Side-chain changes in a minibinder against an NAD(P)-dependent oxidoreductase

The starting design was a 68-residue minibinder, two helices joined by a short loop, modelled against an NAD(P)-dependent oxidoreductase.

Target sequence: MSIVVTGATGHLGRHVVEQLLEKVPAEQVTAVVRTPEKAADFAAKGVKIAVADYNSPETFDNVFAAGDKVLLISGNEFDKGRPAQHQVVIDAAKAAGVALLAYTSAPGPLSAALADDHRATEEALLASGLPYSLLRNGWYNENYTENLAPALEHGAVVQAAGDGRISTASRADYAAAAVAVLTGEGHENSTYELGGDEAWSFAEYAAELSKQTGKEIAYNAVSVEAYIGILTGAGLPEPLAAVFAGVDASIEKGELLVTSGDLSRLTGRPTTPIATSIEAALKG

Starting design: MSKKDRELLKELVEFASQQLDQMYGLYDQMENLMEQGFVMKKELKEFKKKKDKFEELKKEMKELEKKS

In silico complex, binder last:
């Protein structure tokens, strides 16, 4: 039996593999990667490396074995209406007789316009007959803390989210929940709604950034139309600007709130507050 | 190059630096959204090309600024 992680060299995947190595021998972990050079550090630690690509189904031949527990991290060549990439993994896992297929999905309340490929993948997984676990990941602290320079330079956080609140957690927290499912028992045919223990608004975020830096950082709530203009002015193609604006619209509607308690329950500890991630980003 | 031209070039380099900070932040957010399944890889590559070209232009402006 092995624990197999797809997307293992992405940001989430690296947290998952690193945390798995704290709980199981490295030879029980297989990292599925497109670019094996990016996984040299994992290989040096004894992690098995499988080279495979969602776009080339034959590359998944012999990646999985009976009794394996598999984490499917959602693909990075996602195209609207293209759950076929994830179906390749589902089919290969079914043919191998894996014990569990866990999938990093999106929040349940999130609008269909943003989440339709995730919904399609969930449906495909349920239809497969595999023992599954849906890890409906909420938003990352890191989505808002990885580059603070523009807010500090302009003295403002600019978003189209109004008074909306969002339940973020760190990428490491979501990885810890995945690790708990992969290394634990009793998670078959589960759906977990994962999110931070403490919801926050962008007004609160700007206030926290002001507190930690000693600067006056305002929250400038703008319309969706204005926000799209700001993003396209910064060089984003309009379809991508619409995705950013759609996320803010979902925040304003409360679609990124999470009240289940599943994330902290799975990990056995509180989630990481946004203030902690701000502090970490400021320290470098 | 005249003194006024050098001063303008300094201002353009600083403006480019601020724009690049914003582009780096957007790129990082797009990578997170791509990992979460909301951004396509081809669109991220398109934006990366714009960012990389802007970096090259900034480097060229800095080279001109260093010349007497």
């Amino acid at each position: 039996m092995s624990i197999v992680v797809t997307g293992a060299t992405g940001h989430l995947g690296r947290h998952v593999v690193e945390q798995l190595l704290e709980k199981v021998p490295a030879e029980q972990v297989t990292a599925v990667v497109r670019t094996p050079e990016k996984a040299a550090d994992f290989a040096a630690k004894g992690v098995k490396i499988a080279v495979a690509d969602y776009n080339s189904p034959e590359t998944f031949d012999n990646v999985f074995a009976a009794g394996d527990k598999v984490l499917l991290i959602s693909g990075n060549e996602f195209d609207k209406g293209r759950p076929a990439q994830h179906q390749v993994v589902i089919d290969a896992a079914k043919a191998a007789g894996v014990a569990l297929l866990a999938y990093t999905s999106a929040p349940g309340p999130l609008s269909a316009a943003l989440a339709d490929d995730h919904r399609a993948t969930e449906e495909a997984l349920l239809a497969s007959g595999l023992p599954y676990s849906l890890l409906r990941n909420g938003w990352y602290n890191e989505n808002y803390t990885e580059n603070l320079a523009p807010a500090l330079e302009h003295g403002a956080v600019v978003q189209a989210a109004g008074d909306g609140r969002i339940s973020t957690a760190s990428r490491a927290d979501y990885a810890a929940a995945a690790v708990a499912v992969l290394t634990g028992e009793g998670h078959e045919n589960s759906t977990y709604e994962l999110g931070g223990d403490e919801a926050w608004s962008f007004a609160e975020y700007a206030a926290e950034l002001s507190k930690q830096t000693g600067k006056e950082i305002a929250y400038n709530a703008v319309s969706v139309e204005a926000y799209i203009g700001i993003l396209t002015g910064a060089g984003l193609p309009e379809p991508l600007a619409a995705v950013f604006a759609g996320v803010d619209a979902s925040i304003e509607k409360g679609e990124l709130l999470v009240t289940s308690g599943d994330l902290s329950r799975l990990t056995g500890r509180p989630t990481t507050p946004i203030a902690t991630s701000i502090e970490a980003a400021l320290k470098g | 190059m005249s003194k006024k031209d050098r001063e303008l070039l300094k201002e353009l380099v600083e403006f480019a630096s601020q724009q690049l900070d914003q582009m780096y932040g957007l790129y990082d957010q797009m990578e997170n959204l791509m990992e979460q399944g909301f951004v396509m890889k081809k669109e991220l590559k398109e934006f990366k090309k714009k960012k990389d070209k802007f970096e090259e232009l900034k480097k060229e402006m800095k080279e001109l600024e260093k010349k007497s």

The binder's first helix lay along target N143, E146, N147 and F244, ending with a salt bridge from binder E35 to target R171. In the loop, binder F38 nestled among target L110, L114, H118 and W139, while the second helix touched target E77, G235, L236 and L240. All structures and binding changes here were computed, and none was checked by experiment. Mutations always refer to the binder, and each mutant was built on the current lead, the best design up to that point.

1. With E43I included, the binder was predicted to underperform the starting design. E43, early in the second helix, had rested against target L240. Isoleucine might seem a natural partner for leucine, but the mutant could not be placed reliably on the target, and the old contact did not explain why.

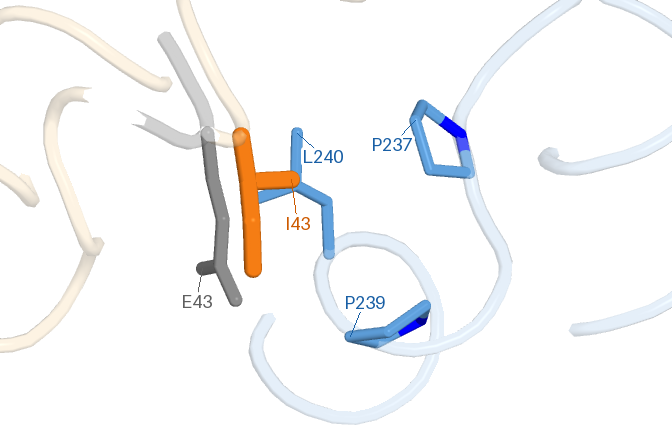
E43I near target P237, P239 and L240, with the old side chain gray, the new one orange and target residues blue. These views use one predicted model apiece and draw its polar contacts as dashes; the description keeps to bonds found in a majority of the models.

2. In our calculations, Q18A/E35Q weakened binding. Binder Q18 had only grazed target E153, whereas E35 had hydrogen-bonded to the backbone of target L12 and paired with R171. No dependable complex emerged. Glutamine cannot form that salt bridge, which made E35Q the likelier cause, though it was not tested alone.

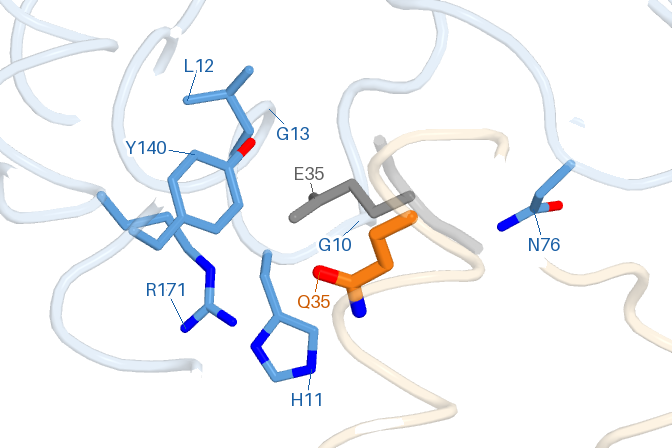
E35Q with target H11, L12, Y140 and R171.

3. In the L33I/K41P variant, predicted recognition of the target was poorer, and its placement was uncertain. Binder L33 had leaned on target W139 and F244, and K41 had formed a salt bridge with target E77. A β-branched side chain or a proline can each strain a helix, so either might have been responsible.

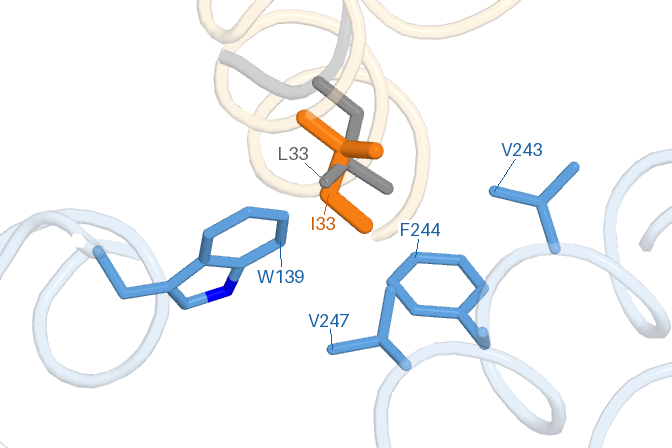
L33I beside target W139, V243, F244 and V247.

4. For the M40T variant, computed binding improved, and it became the current lead. Both side chains at this loop position merely brushed target F78, while nearby binder F38 traded contact with target H118 for D116. The contacts offered no clear explanation, although threonine may have suited the turn into the second helix.

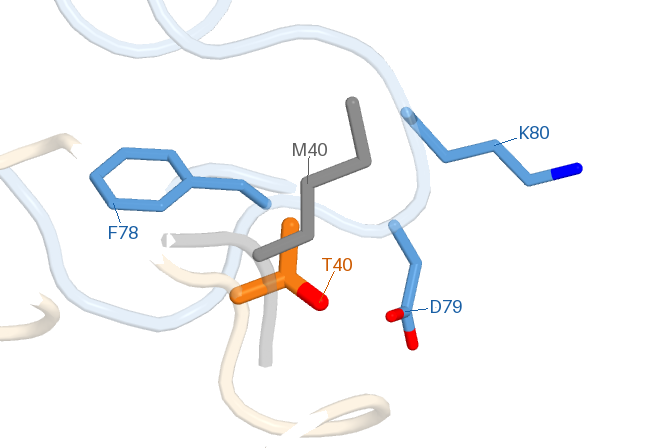
M40T near target F78, D79 and K80.

5. Carrying Q29L/E43L, the binder was expected to fall far behind the current lead. Binder Q29 had touched target F244 and E43 had touched L240, yet offering leucines to these hydrophobic residues produced no trustworthy complex. The two effects could not be separated.

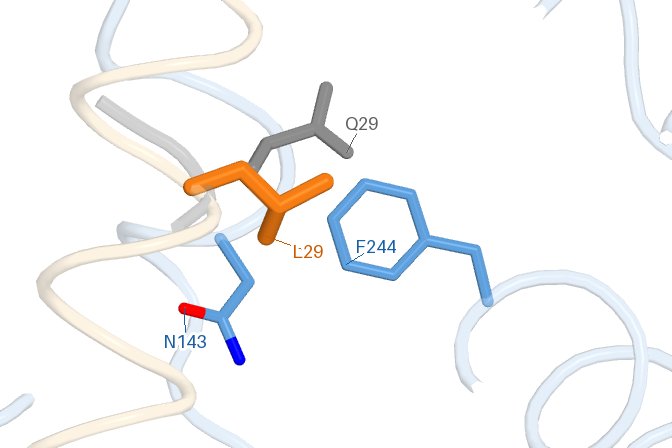
Q29L with target N143 and F244.

6. The calculations had F38N/V39L weakening binding sharply and leaving its geometry unresolved. Binder F38 had filled a pocket lined by target A106, L110, L114 and W139, and V39 had met L240. Small, polar asparagine would fill that pocket poorly, a plausible cause, though V39L may have contributed.

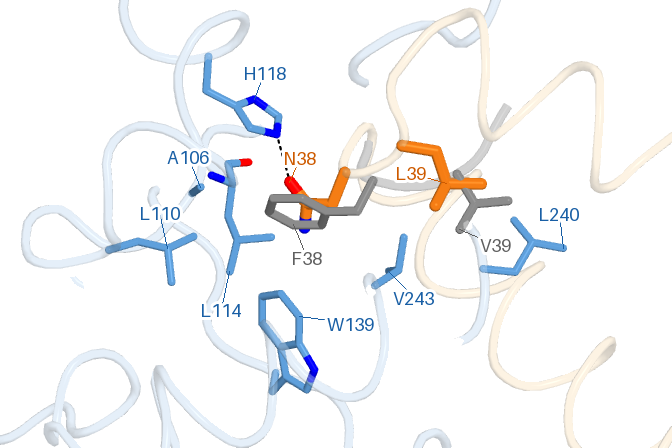
F38N/V39L with target L110, L114, W139 and L240.

7. In the M34K/K41A variant, modelled recognition was essentially intact, and the current lead stayed. Binder M34, at the end of the first helix, had touched target N76. The new K34 formed a salt bridge with target E77, replacing the one K41 had made, so moving the charge may have offset its removal.

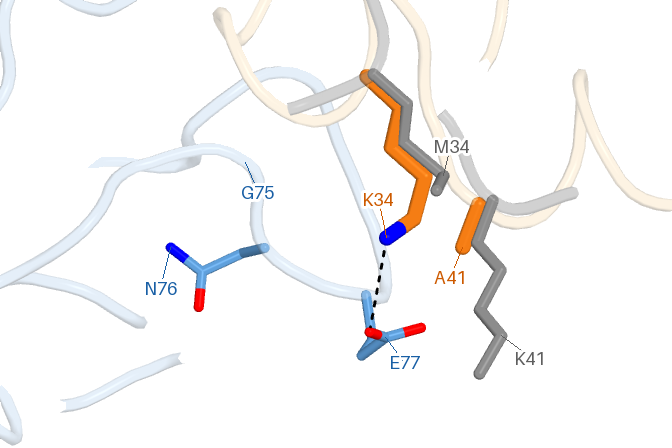
M34K/K41A beside target G75, N76 and E77.

8. For K41V/E43P, predicted binding persisted about unchanged, and neither mutation was kept. Binder V41 gave up the salt bridge to target E77 and leaned on F78, while P43 preserved the contact with L240. Neither original charge therefore seemed indispensable. Proline is often tolerated in a helix's first turn, which may have applied at 43.

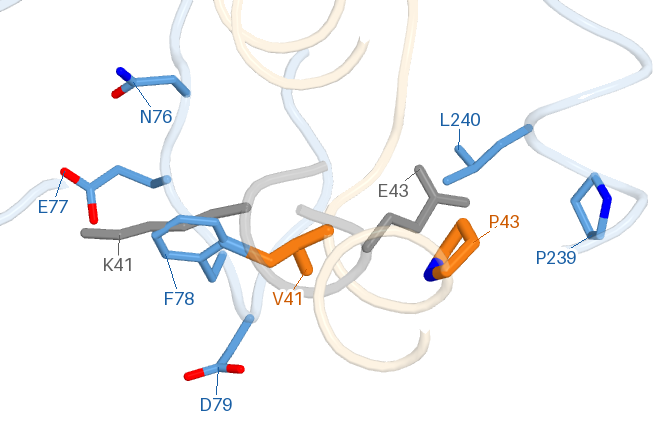
K41V/E43P with target E77, F78, P239 and L240.

9. With F47T/K50S in place, the binder was predicted to trail the current lead by a wide margin. From the second helix, binder F47 had covered target G235 and L236, and K50 had hydrogen-bonded to the G235 backbone. The mutant found no convincing position, perhaps because both replacements were too short to reach this loop.

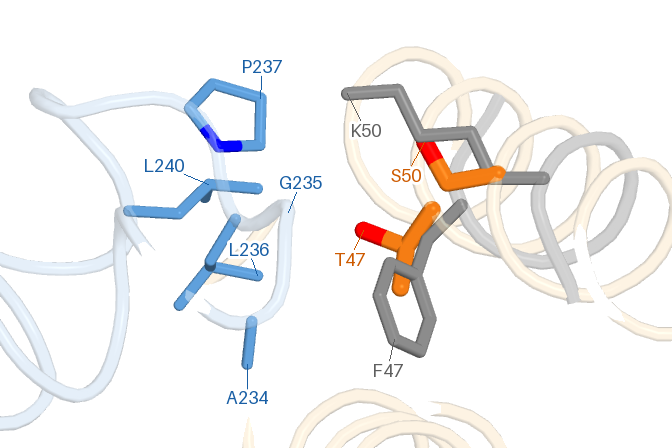
F47T/K50S near target G235, L236 and P237.

10. In our calculations, F47Y strengthened binding, and it joined the current lead. Tyrosine kept the ring against target G235 and L236 and added a hydrogen bond to the backbone of A234. The gain probably came from its hydroxyl, which supplied a polar contact without sacrificing the aromatic one.

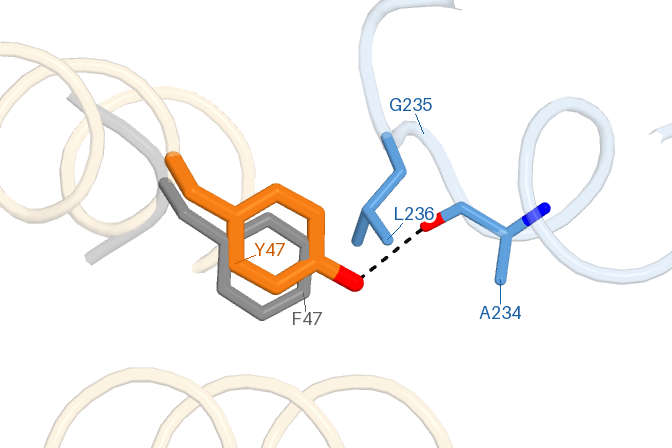
F47Y with target A234, G235 and L236.

11. In the Q19A variant, predicted recognition was far poorer, with no reliable binding geometry. Binder Q19, in the first helix, had made only glancing contact with target G233 and A234. So faint a contact did not account for the loss, a reminder that a peripheral-looking residue can still matter.

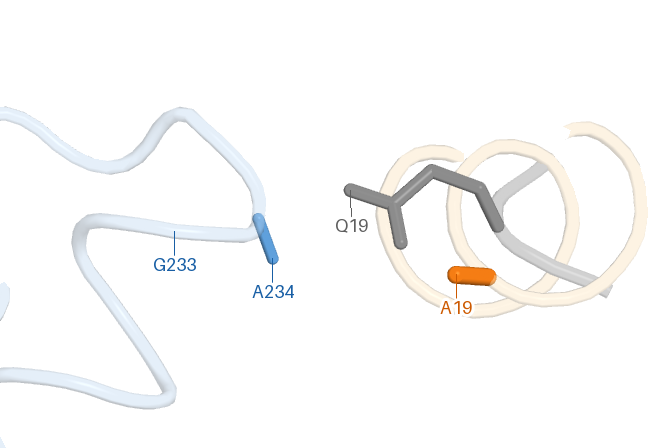
Q19A, laid onto the earlier design's pose, near target G233 and A234.

12. For the Q29M variant, computed binding deteriorated. Methionine retained glutamine's contact with target F244 and also reached N143 and Y144, so broader contact did not mean a better prediction. Together with the earlier Q29L pair, this suggested that a polar amide suited a site bordered by target asparagines.

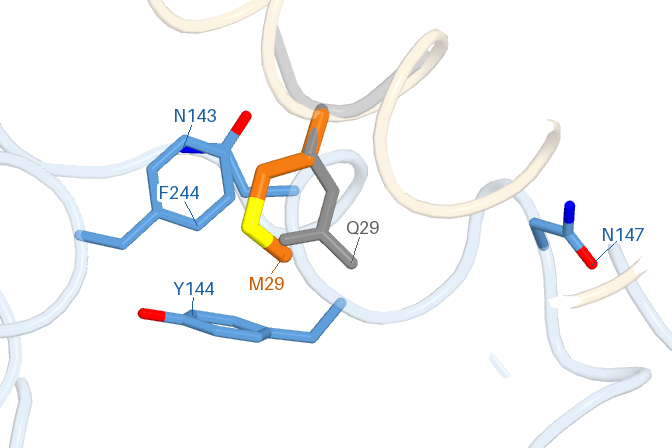
Q29M among target N143, Y144, N147 and F244.

13. With D28Q/K41E included, the binder was expected to outbind the current lead, and both mutations were carried forward. Binder K41 had paired with target E77 but sat near the like charge of R34. E41 instead formed a salt bridge with R34, touched F78 and made a backbone hydrogen bond with E77. Position 28 just skimmed target E146 before and after, though glutamine removed a negative charge near that glutamate. Better charge matching at either site could have explained the gain.

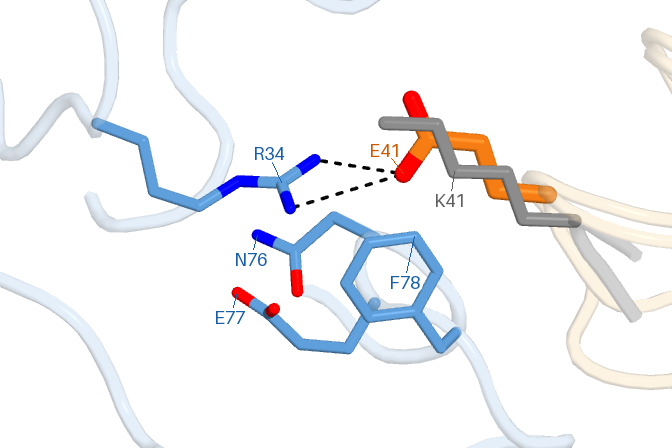
K41E with target R34, N76, E77 and F78.

14. The calculations had G25A/M30L strengthening binding, and this pair also entered the current lead. Binder G25 had scarcely reached target N147, whereas A25 sat against N147 and P150. Binder M30 had by then touched only target F244, and L30 added L236 and L240. Elsewhere, binder Q19 and Q28 gained hydrogen bonds to target G233 and N147, while N32 lost one to N143. Snugger packing and a steadier first helix were plausible reasons, but neither mutation could be credited alone.

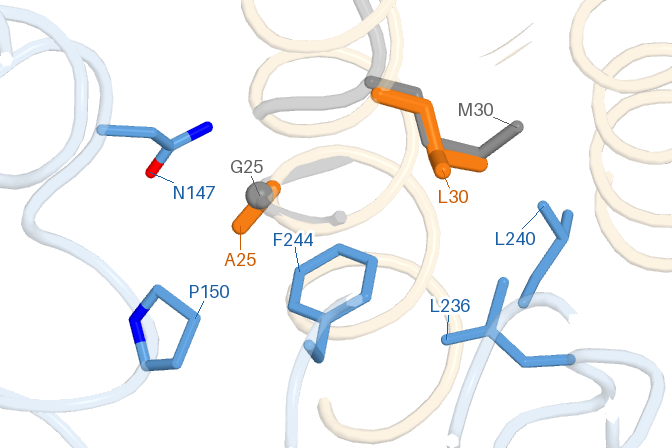
G25A/M30L with target N147, P150, L236, L240 and F244.

15. In the Q36L/E43P variant, modelled recognition was poorer. Binder L36 touched target W139 and Y140 but could not make glutamine's hydrogen bond to N143, and binder M34 and V39 lost backbone hydrogen bonds to target R82. P43 still met target L240 and had been tolerated alongside K41V, so suspicion fell mainly on Q36L.

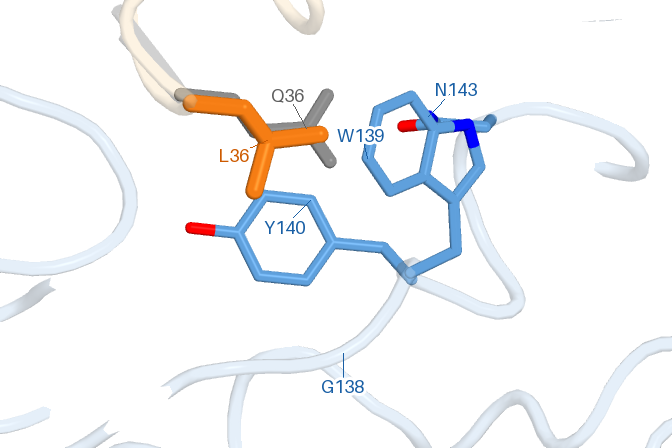
Q36L beside target G138, W139, Y140 and N143.

16. For the L33F variant, predicted binding stayed about the same, and leucine was retained. The ring extended this position's reach from target F244 to W139, V243 and V247, while binder M34 lost its backbone hydrogen bond to target R82. The site apparently had room for more bulk without rewarding it.

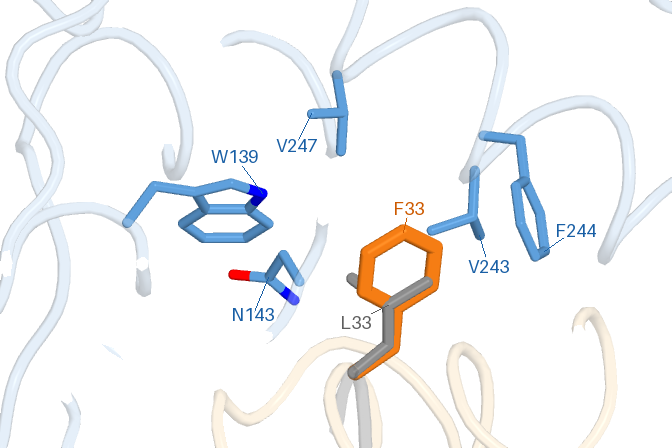
L33F among target W139, V243, F244 and V247.

17. With L26E/G37S included, the binder was predicted to underperform the current lead severely. Binder L26 had nestled against target L231, L236 and F244, and glutamate kept only F244. In the loop, binder S37 retained glycine's backbone hydrogen bond to target R82 and added bonds to S74 and G75. Placing a charge on a hydrophobic patch was the likelier cost, although losing glycine could also have strained the turn.

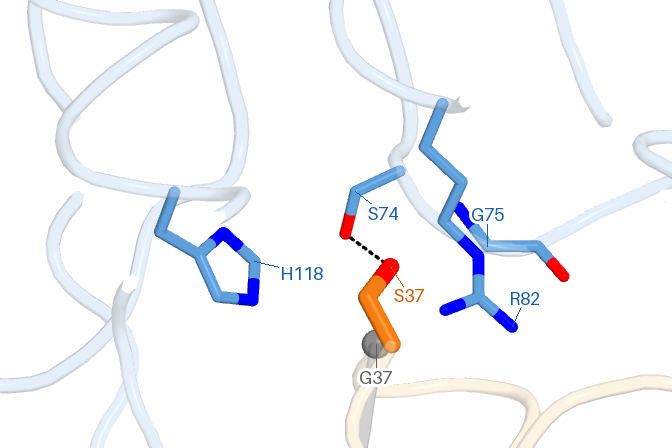
G37S with target S74, G75, R82 and H118.

The best design overall was mutant 14, which carried G25A/D28Q/M30L/M40T/K41E/F47Y. Its interface was modelled with confidence, and it was predicted to bind far better than the start.

Final design: MSKKDRELLKELVEFASQQLDQMYALYQQLENLMEQGFVTEKELKEYKKKKDKFEELKKEMKELEKKS

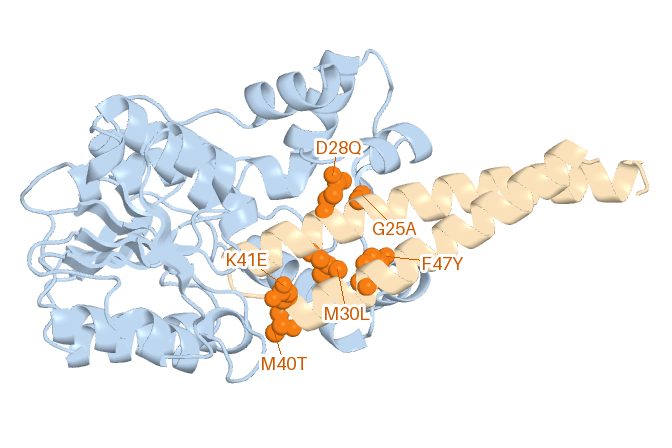
The whole final complex, with the target pale blue, the binder pale orange and side chains that differ from the start as orange spheres.

Taken together, the predictions favored hydrophobic side chains at binder 26, 30 and 33 against the patch around target L236, L240 and F244, and an aromatic ring at 38 in the pocket by target L114 and W139. They also favored tyrosine at binder 47, covering target G235 and L236 while bonding to the A234 backbone. Around these, the preferred binder had glutamates at 35 and 41 facing target R171 and R34, glutamines at 19, 28, 29 and 36, alanine at 25, threonine at 40 and lysine at 50. Many of these preferences rested on paired mutations and were correspondingly less certain.

The predictions argued against a charge at binder 26, small side chains at 19, 38 or 47, and loss of the acid at 35. They also discouraged hydrophobic replacements at 29 and 36, and isoleucine or leucine at 43, however inviting the neighboring target surface looked.